Substitutions in a nanobody against an Alicyclobacillus cupin domain protein

The target is a cupin domain protein from Alicyclobacillus: MSESYFATSVAWDGRADYDPVFTQLEQLQGFTAAEGVKLHPLFTQNMTLSYATLTPGSVVPMHQHPEEQLSIVLQGRLVFEVGHRREEVGPGGVVAIPGNVPHQVTAGPEPCTVVDVFAPPREGFRVLLAQAEAQAEASAEGRD

The starting nanobody, numbered sequentially along its chain, is: EVQLVESGGGLVQAGGSLRLSCVASGIIFGLFLMAWYRQPPGNERDWVATINADETNYADSVKGRFTVSRDNAKNTLYLQMNSLEPEDTATYYCWDFWNDIWGQGTLVTVSS

Structure prediction before any mutation:
Amino acid sequence: MSESYFATSVAWDGRADYDPVFTQLEQLQGFTAAEGVKLHPLFTQNMTLSYATLTPGSVVPMHQHPEEQLSIVLQGRLVFEVGHRREEVGPGGVVAIPGNVPHQVTAGPEPCTVVDVFAPPREGFRVLLAQAEAQAEASAEGRD
Amino acid sequence: EVQLVESGGGLVQAGGSLRLSCVASGIIFGLFLMAWYRQPPGNERDWVATINADETNYADSVKGRFTVSRDNAKNTLYLQMNSLEPEDTATYYCWDFWNDIWGQGTLVTVSS
């Protein structure tokens, strides 16, 4: 005897671990992480999303991190080097990067945009975003 | 894998100077976006300085006294600390943004 996969009635108690967020990728605050590379993070409890904008020819330098990563190309064409594989990826392309696998991304001759998602969260993005927001607030108040 | 090892900490009189080093070892792809943090005794880890390519940024509390630099040929990040004050006492950590790794820290104690 199997139970139904779908409940016939479900009540939500109105509680959430954080306030839901509705936004646009282009409205996210960001910071420069390499020449021509800006990252615009959005954090959830268990993930980090990063909207990356890359100027033509810019490079996300070769690196690795424990967090697993999905990369989704929205605009432009980029060369992804992941471990021993090297492939050009265009809009709609998805790259899954296991934790601790070295990877590098090189933007082609046009501006590129990519959405990256990490799990678990990349806490370093939070730190750099907070610094960028604090600097922007100080400049607007004239205390720079 | 990449490892970061800080060194150069110690006991110093107020007004003195120290130079901290952070040596990266293992599979090194370069030091692109690096930072120094410090954790005063019994407190949370605080940002000190960041180096991104040739751009540097500093916390207000250390601006003018501390200088971050790097030597990519030696895979080493430096923090020159001048005019040290007792409130600079902390364990200092280096951090690599792209690789998301921390060193184990080096203790700096500034006596009055």

All structures and binding effects here are computed, not measured.

Problem 1. The starting binder is the template, meaning the best design so far. This step puts tyrosine in place of Asn57, which grazes target Gln135, and leucine in place of CDR3's Phe97, which nestles among target Phe31, Leu39, Phe125 and Leu128. Would the pair help or hurt the interaction?

Solution. Hurt, and badly, the prediction says. No reliable bound arrangement emerges, and this step cannot apportion the blame.

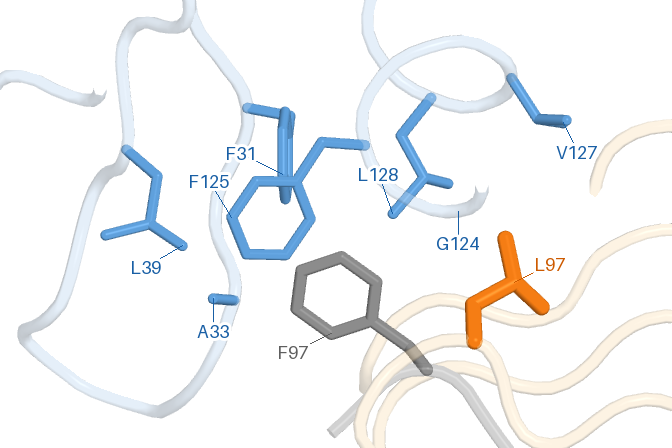
Leucine (orange) in place of Phe97 (gray), with target residues in blue, including Phe31, Leu39 and Phe125. These views use one predicted model apiece and draw its polar contacts as dashes; a bond that most other predictions lack is treated as absent in the text.

Problem 2. The binder takes leucine in place of CDR1's Phe29, which touches target Met62, His63 and Pro102, and tyrosine in place of CDR3's Trp98. That tryptophan meets target Ala33, Leu39, Val60, Pro61 and His63, with hydrogen bonds to Ala33 and Arg122. Would this variant hurt the binder's grip?

Solution. Yes, it is predicted to weaken binding. Leu29 reaches only target Met62, while Tyr98 loses target Leu39 and the bond to Arg122. Neighbouring contacts shift too, but the smaller side chains probably fill the site less well.

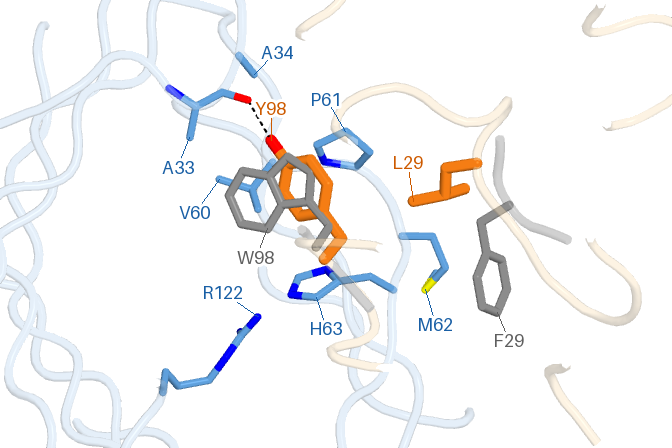
Tyrosine in place of Trp98 and leucine in place of Phe29, near target Ala33, Met62 and His63.

Problem 3. Binder Phe32, in CDR1, rests against target Pro61. Is binding impaired by threonine in its place?

Solution. No, predicted binding is about the same, and the template stays. Thr32 only brushes target Ala33, and binder Phe29 leaves target His63 and Pro102, suggesting that the lost contacts contribute little.

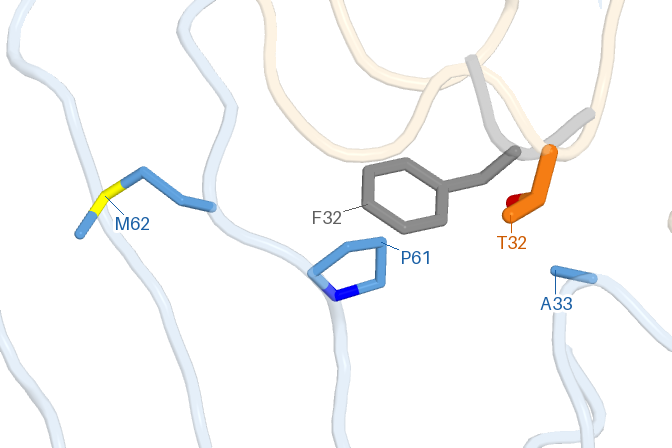
Threonine in place of Phe32, near target Ala33, Pro61 and Met62.

Problem 4. In CDR3, Asn99 touches target His63 and hydrogen-bonds to the backbone of target Gln64, while Asp100 lies near the likewise negative target Glu67. Is complex formation favoured or disfavoured by leucine in place of Asn99 with histidine in place of Asp100?

Solution. Strongly disfavoured in the model, which finds no convincing complex. Leucine's side chain cannot make asparagine's hydrogen bond, though either substitution could be responsible.

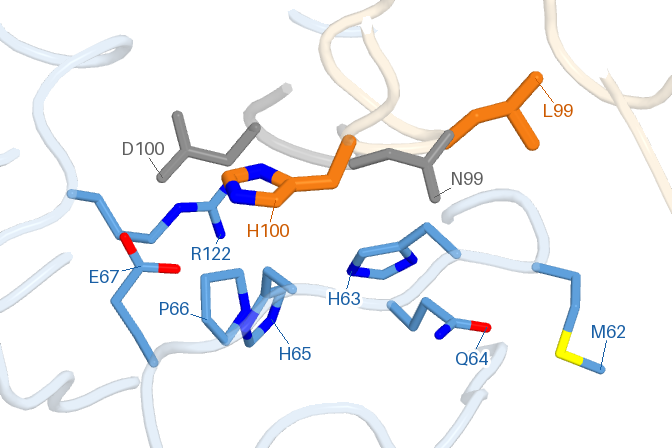
Leucine in place of Asn99 and histidine in place of Asp100, near target His63, Gln64 and Glu67.

Problem 5. The binder takes methionine in place of Phe29, beside target Met62, His63 and Pro102, and tryptophan in place of Asp100, near target Glu67. How does this modification rate?

Solution. Very harmful, by prediction. The binder cannot be placed reliably, so no contacts explain the loss.

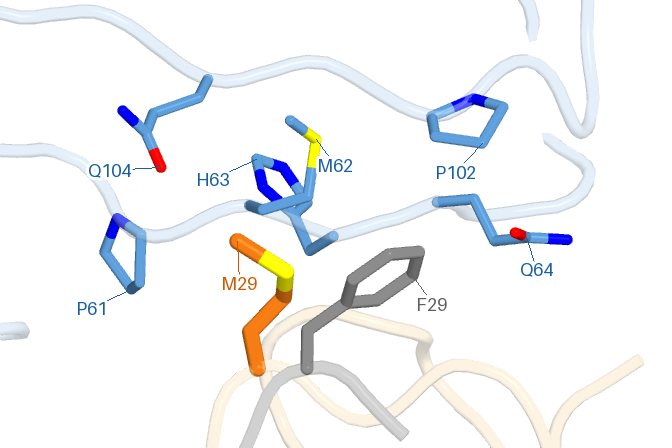
Methionine in place of Phe29, overlaid on the template's pose near target Met62, His63 and Pro102.

Problem 6. Would tyrosine in place of binder Phe29, against target Met62, His63 and Pro102, help or hurt?

Solution. Neither, really, in the prediction, so the template stays. Tyr29 keeps only target Met62, again suggesting that this ring's other contacts are dispensable.

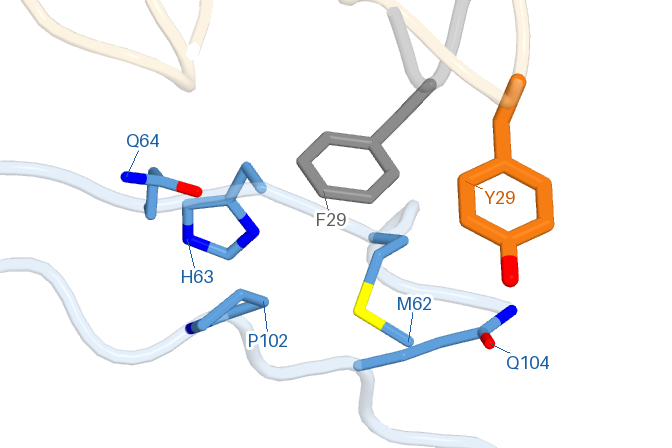
Tyrosine in place of Phe29, near target Met62, His63 and Pro102.

Problem 7. Binder Trp98 sits among target Ala33, Leu39, Val60, Pro61 and His63. Would arginine in its place hurt the binder's grip?

Solution. Yes, binding is expected to weaken greatly, and no dependable complex appears. A flexible, charged side chain is probably a poor substitute for a broad ring in this largely nonpolar pocket.

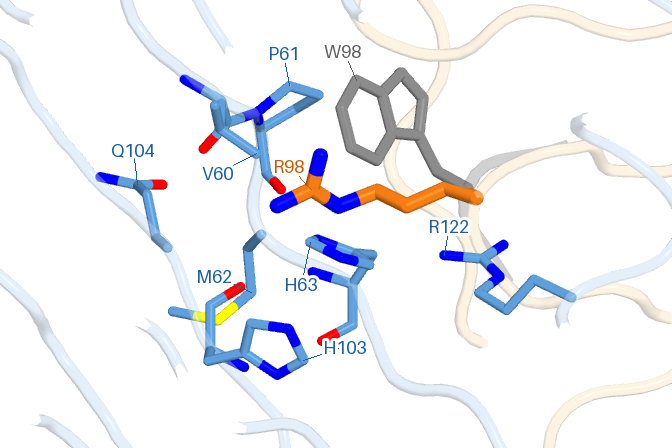
Arginine in place of Trp98, overlaid on the template's pose near target Val60, Pro61 and His63.

Problem 8. Binder Phe97 contacts target Phe31, Leu39, Phe125 and Leu128. Is binding impaired by leucine in its place, this time alone?

Solution. Yes, predicted binding is impaired. Leu97 keeps a backbone hydrogen bond to target Arg122 and lies along the target helix at Gly124, Val127 and Leu128, but loses target Phe31, Leu39 and Phe125. The aromatic ring apparently reaches where leucine cannot. The loss is smaller than in step 1, so Tyr57 probably adds harm there.

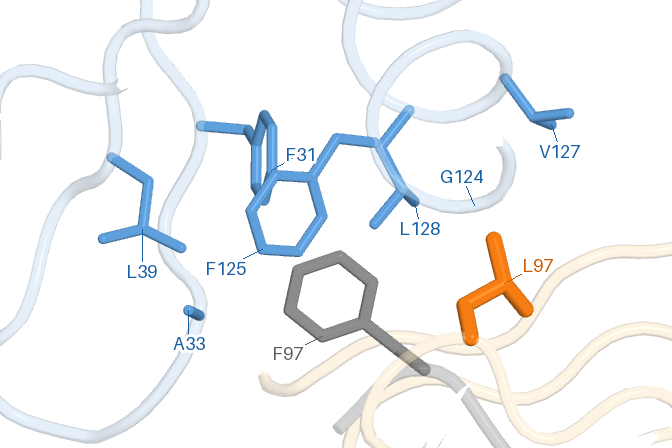
Leucine in place of Phe97, near target Phe31, Phe125 and Leu128.

Problem 9. The binder takes lysine in place of CDR2's Asn57, which skims target Gln135, and threonine in place of Asp100, near target Glu67. Is complex formation favoured or disfavoured?

Solution. Disfavoured, as computed. Lys57 scarcely reaches target Gln131, Thr100 hydrogen-bonds to target Arg122, and binder Phe29 leaves target His63 and Pro102. Trading a like-charge pairing for a hydrogen bond looks helpful, so the contacts do not readily explain the result.

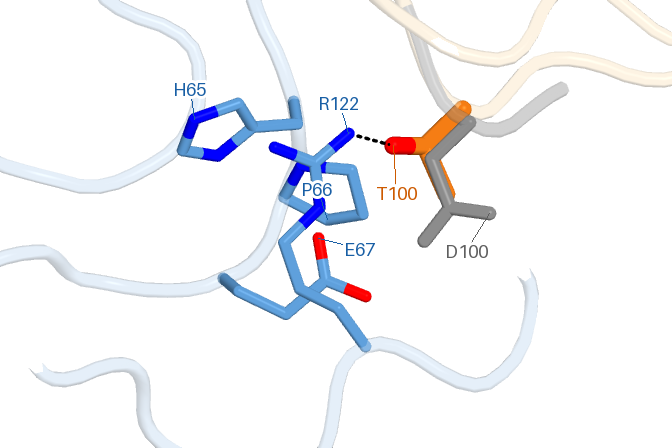
Threonine in place of Asp100, near target Glu67 and Arg122.

Problem 10. Binder Asn52, in CDR2, hydrogen-bonds to the backbone of target Thr32. How does valine in its place rate?

Solution. Beneficial, by prediction, and this variant becomes the template. Val52 presses against target Thr32 and Ala33, and binder Phe32 gains target Ala34, while binder Phe29 loses its contacts. Nonpolar packing seems to suit this target strand better than the hydrogen bond does.

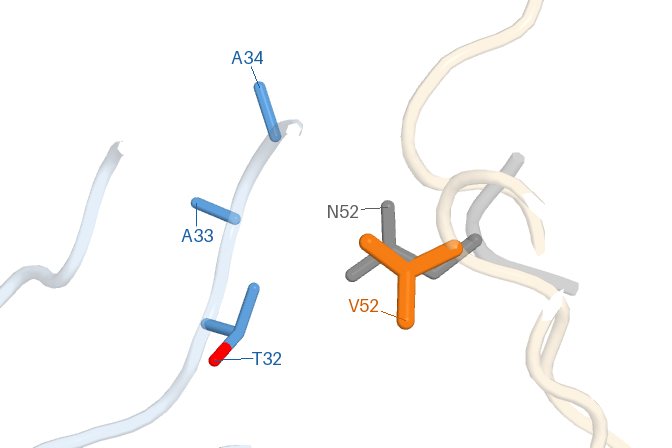
Valine in place of Asn52, near target Thr32, Ala33 and Ala34.

Problem 11. CDR1 takes asparagine in place of Gly30, which has no lasting contact, and valine in place of Phe32, which touches target Ala34 and Pro61. Would the pair help or hurt?

Solution. Help, the model indicates, and both join the template. Val32 keeps the same partners, Asn30 finds no steady one, and binder Asn57 gains a hydrogen bond to target Gln135. The loop may sit more comfortably, but neither substitution can be credited alone.

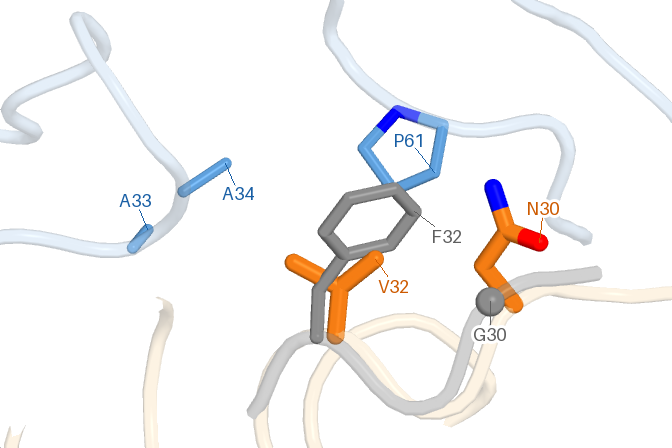
Valine in place of Phe32 and asparagine in place of Gly30, near target Ala34 and Pro61.

Problem 12. The binder takes arginine in place of Val32, against target Ala34 and Pro61, and asparagine in place of Asp100, near target Glu67. Would this variant hurt its grip?

Solution. Yes, weaker binding is predicted. Arg32 keeps target Pro61 and bonds to the backbone of target Met62, but leaves target Ala34. Asn100 just grazes target Arg122, and binder Asn57 loses its hydrogen bond. These losses may outweigh the contacts gained here and elsewhere, with either substitution at fault.

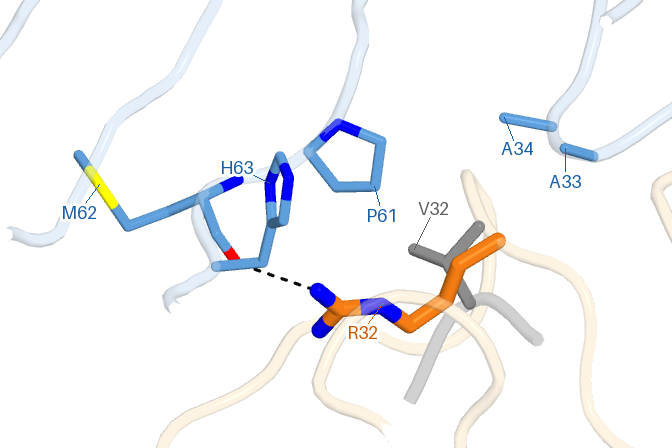
Arginine in place of Val32, near target Ala34, Pro61 and Met62.

Problem 13. The binder takes histidine in place of CDR2's Ala53, which brushes target Glu35, and isoleucine in place of Trp98, in the pocket around target Leu39 and Val60. Is binding impaired?

Solution. Yes, severely in the prediction, with no trustworthy bound structure. Losing the large ring is a plausible cause, although His53 may contribute.

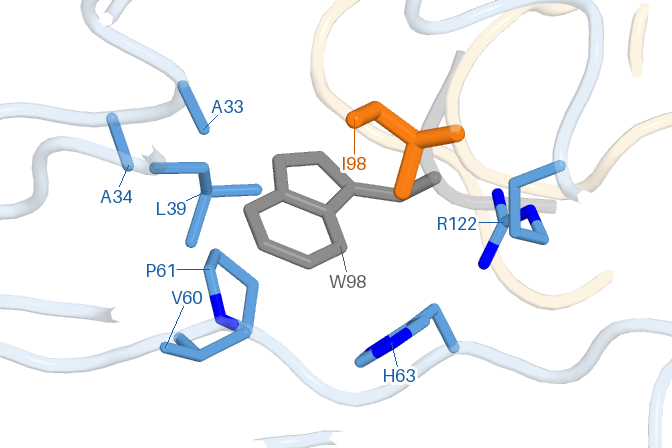
Isoleucine in place of Trp98, near target Ala33, Leu39 and Val60.

Problem 14. Besides filling that pocket, binder Trp98 hydrogen-bonds to the backbone of target Ala33. Is complex formation favoured or disfavoured by asparagine in its place?

Solution. Heavily disfavoured, as modelled, and the binder finds no reliable position. Asparagine can donate a hydrogen bond too, but presumably lacks tryptophan's reach and nonpolar surface.

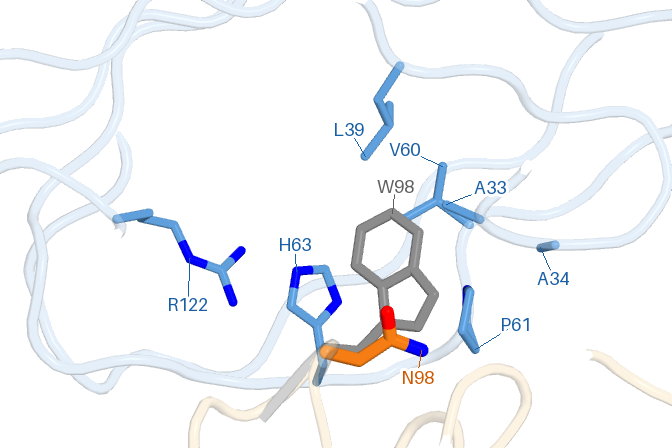
Asparagine in place of Trp98, overlaid on the template's pose near target Ala33, Leu39 and Val60.

Problem 15. CDR3 takes isoleucine in place of Asn99, which touches target His63 and bonds to target Gln64, and asparagine in place of Asp100, near target Glu67. How does this modification rate?

Solution. Very harmful to predicted binding. Ile99 only skims those partners, Asn100 has no steady contact, and binder Phe97 loses its backbone bond to target Arg122. The loss exceeds that in step 12, which also has Asn100, hinting that Asn99 helps seat the loop.

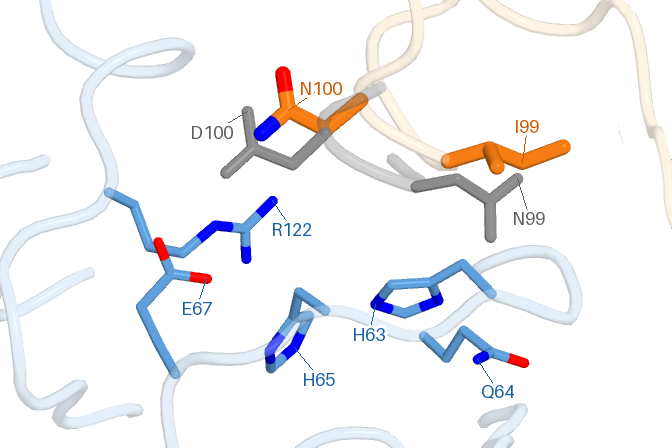
Isoleucine in place of Asn99 and asparagine in place of Asp100, near target His63, Gln64 and Arg122.

Problem 16. CDR2 takes threonine in place of Val52, against target Thr32 and Ala33, and leucine in place of Ala53, at the edge of target Glu35. Would the pair help or hurt?

Solution. Hurt, by a wide predicted margin. Thr52 keeps only a faint contact with target Thr32, while Leu53 leans on target Glu35. Lost packing at position 52, or greasy bulk beside a charge at 53, could account for it.

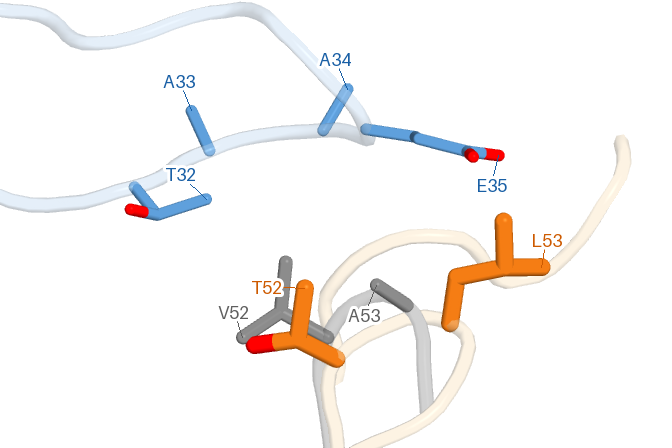
Threonine in place of Val52 and leucine in place of Ala53, near target Thr32, Ala33 and Glu35.

Problem 17. CDR1 takes threonine in place of Ile28 and alanine in place of Phe29. Neither old residue steadily touches the target in the template. Would this variant hurt the binder's grip?

Solution. No, it is predicted to improve it, and both substitutions are kept. Thr28 meets target Met62, His63, Gln64 and Pro102 and hydrogen-bonds to Gln64, though binder Tyr37 leaves target Val127. Removing the ring may let threonine settle onto the patch that Phe29 covers in the starting design, but the two effects are not separated.

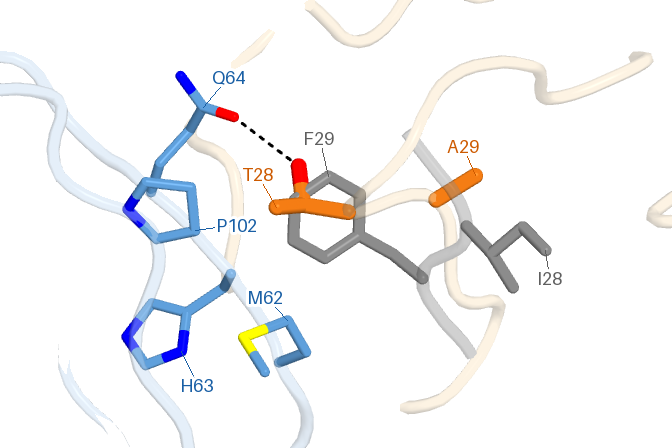
Threonine in place of Ile28 and alanine in place of Phe29, with the old binder overlaid on the new pose near target Met62, Gln64 and Pro102.

The best design carries Thr28, Ala29, Asn30, Val32 and Val52, and is predicted to bind far better than the start: EVQLVESGGGLVQAGGSLRLSCVASGITANLVLMAWYRQPPGNERDWVATIVADETNYADSVKGRFTVSRDNAKNTLYLQMNSLEPEDTATYYCWDFWNDIWGQGTLVTVSS

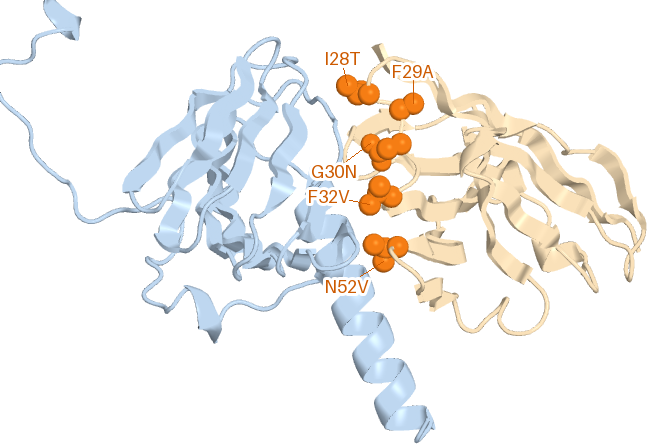
The final complex, with the target pale blue, the binder pale orange and the side chains that differ from the start as orange spheres.

Against this target, the predictions favour an aromatic core in CDR3. Binder Phe97 reaches target Phe31, Leu39 and Phe125, binder Trp98 fills the pocket between target Ala33 and His63, and both bond through their backbones to target Arg122. Binder Leu33 and Trp95 flank them against target Leu128, though neither is varied. Binder Asn99 and Asp100 are best kept, despite the aspartate's negative neighbour: every variant replacing either fares worse, although neither is changed alone.

Around that core, the predictions favour compact binder side chains. Nonpolar Val52 suits the target strand at Thr32 and Ala33. Thr28 with Ala29, and Asn30 with Val32, help as pairs near the target loop from Pro61 to Gln64, and in the final model binder Asn30 bonds to the backbone of target Met62. They argue against shrinking binder Phe97 or replacing Trp98 with anything smaller or charged and, less certainly, against nonpolar residues at binder position 99 or added bulk at 53 and 57.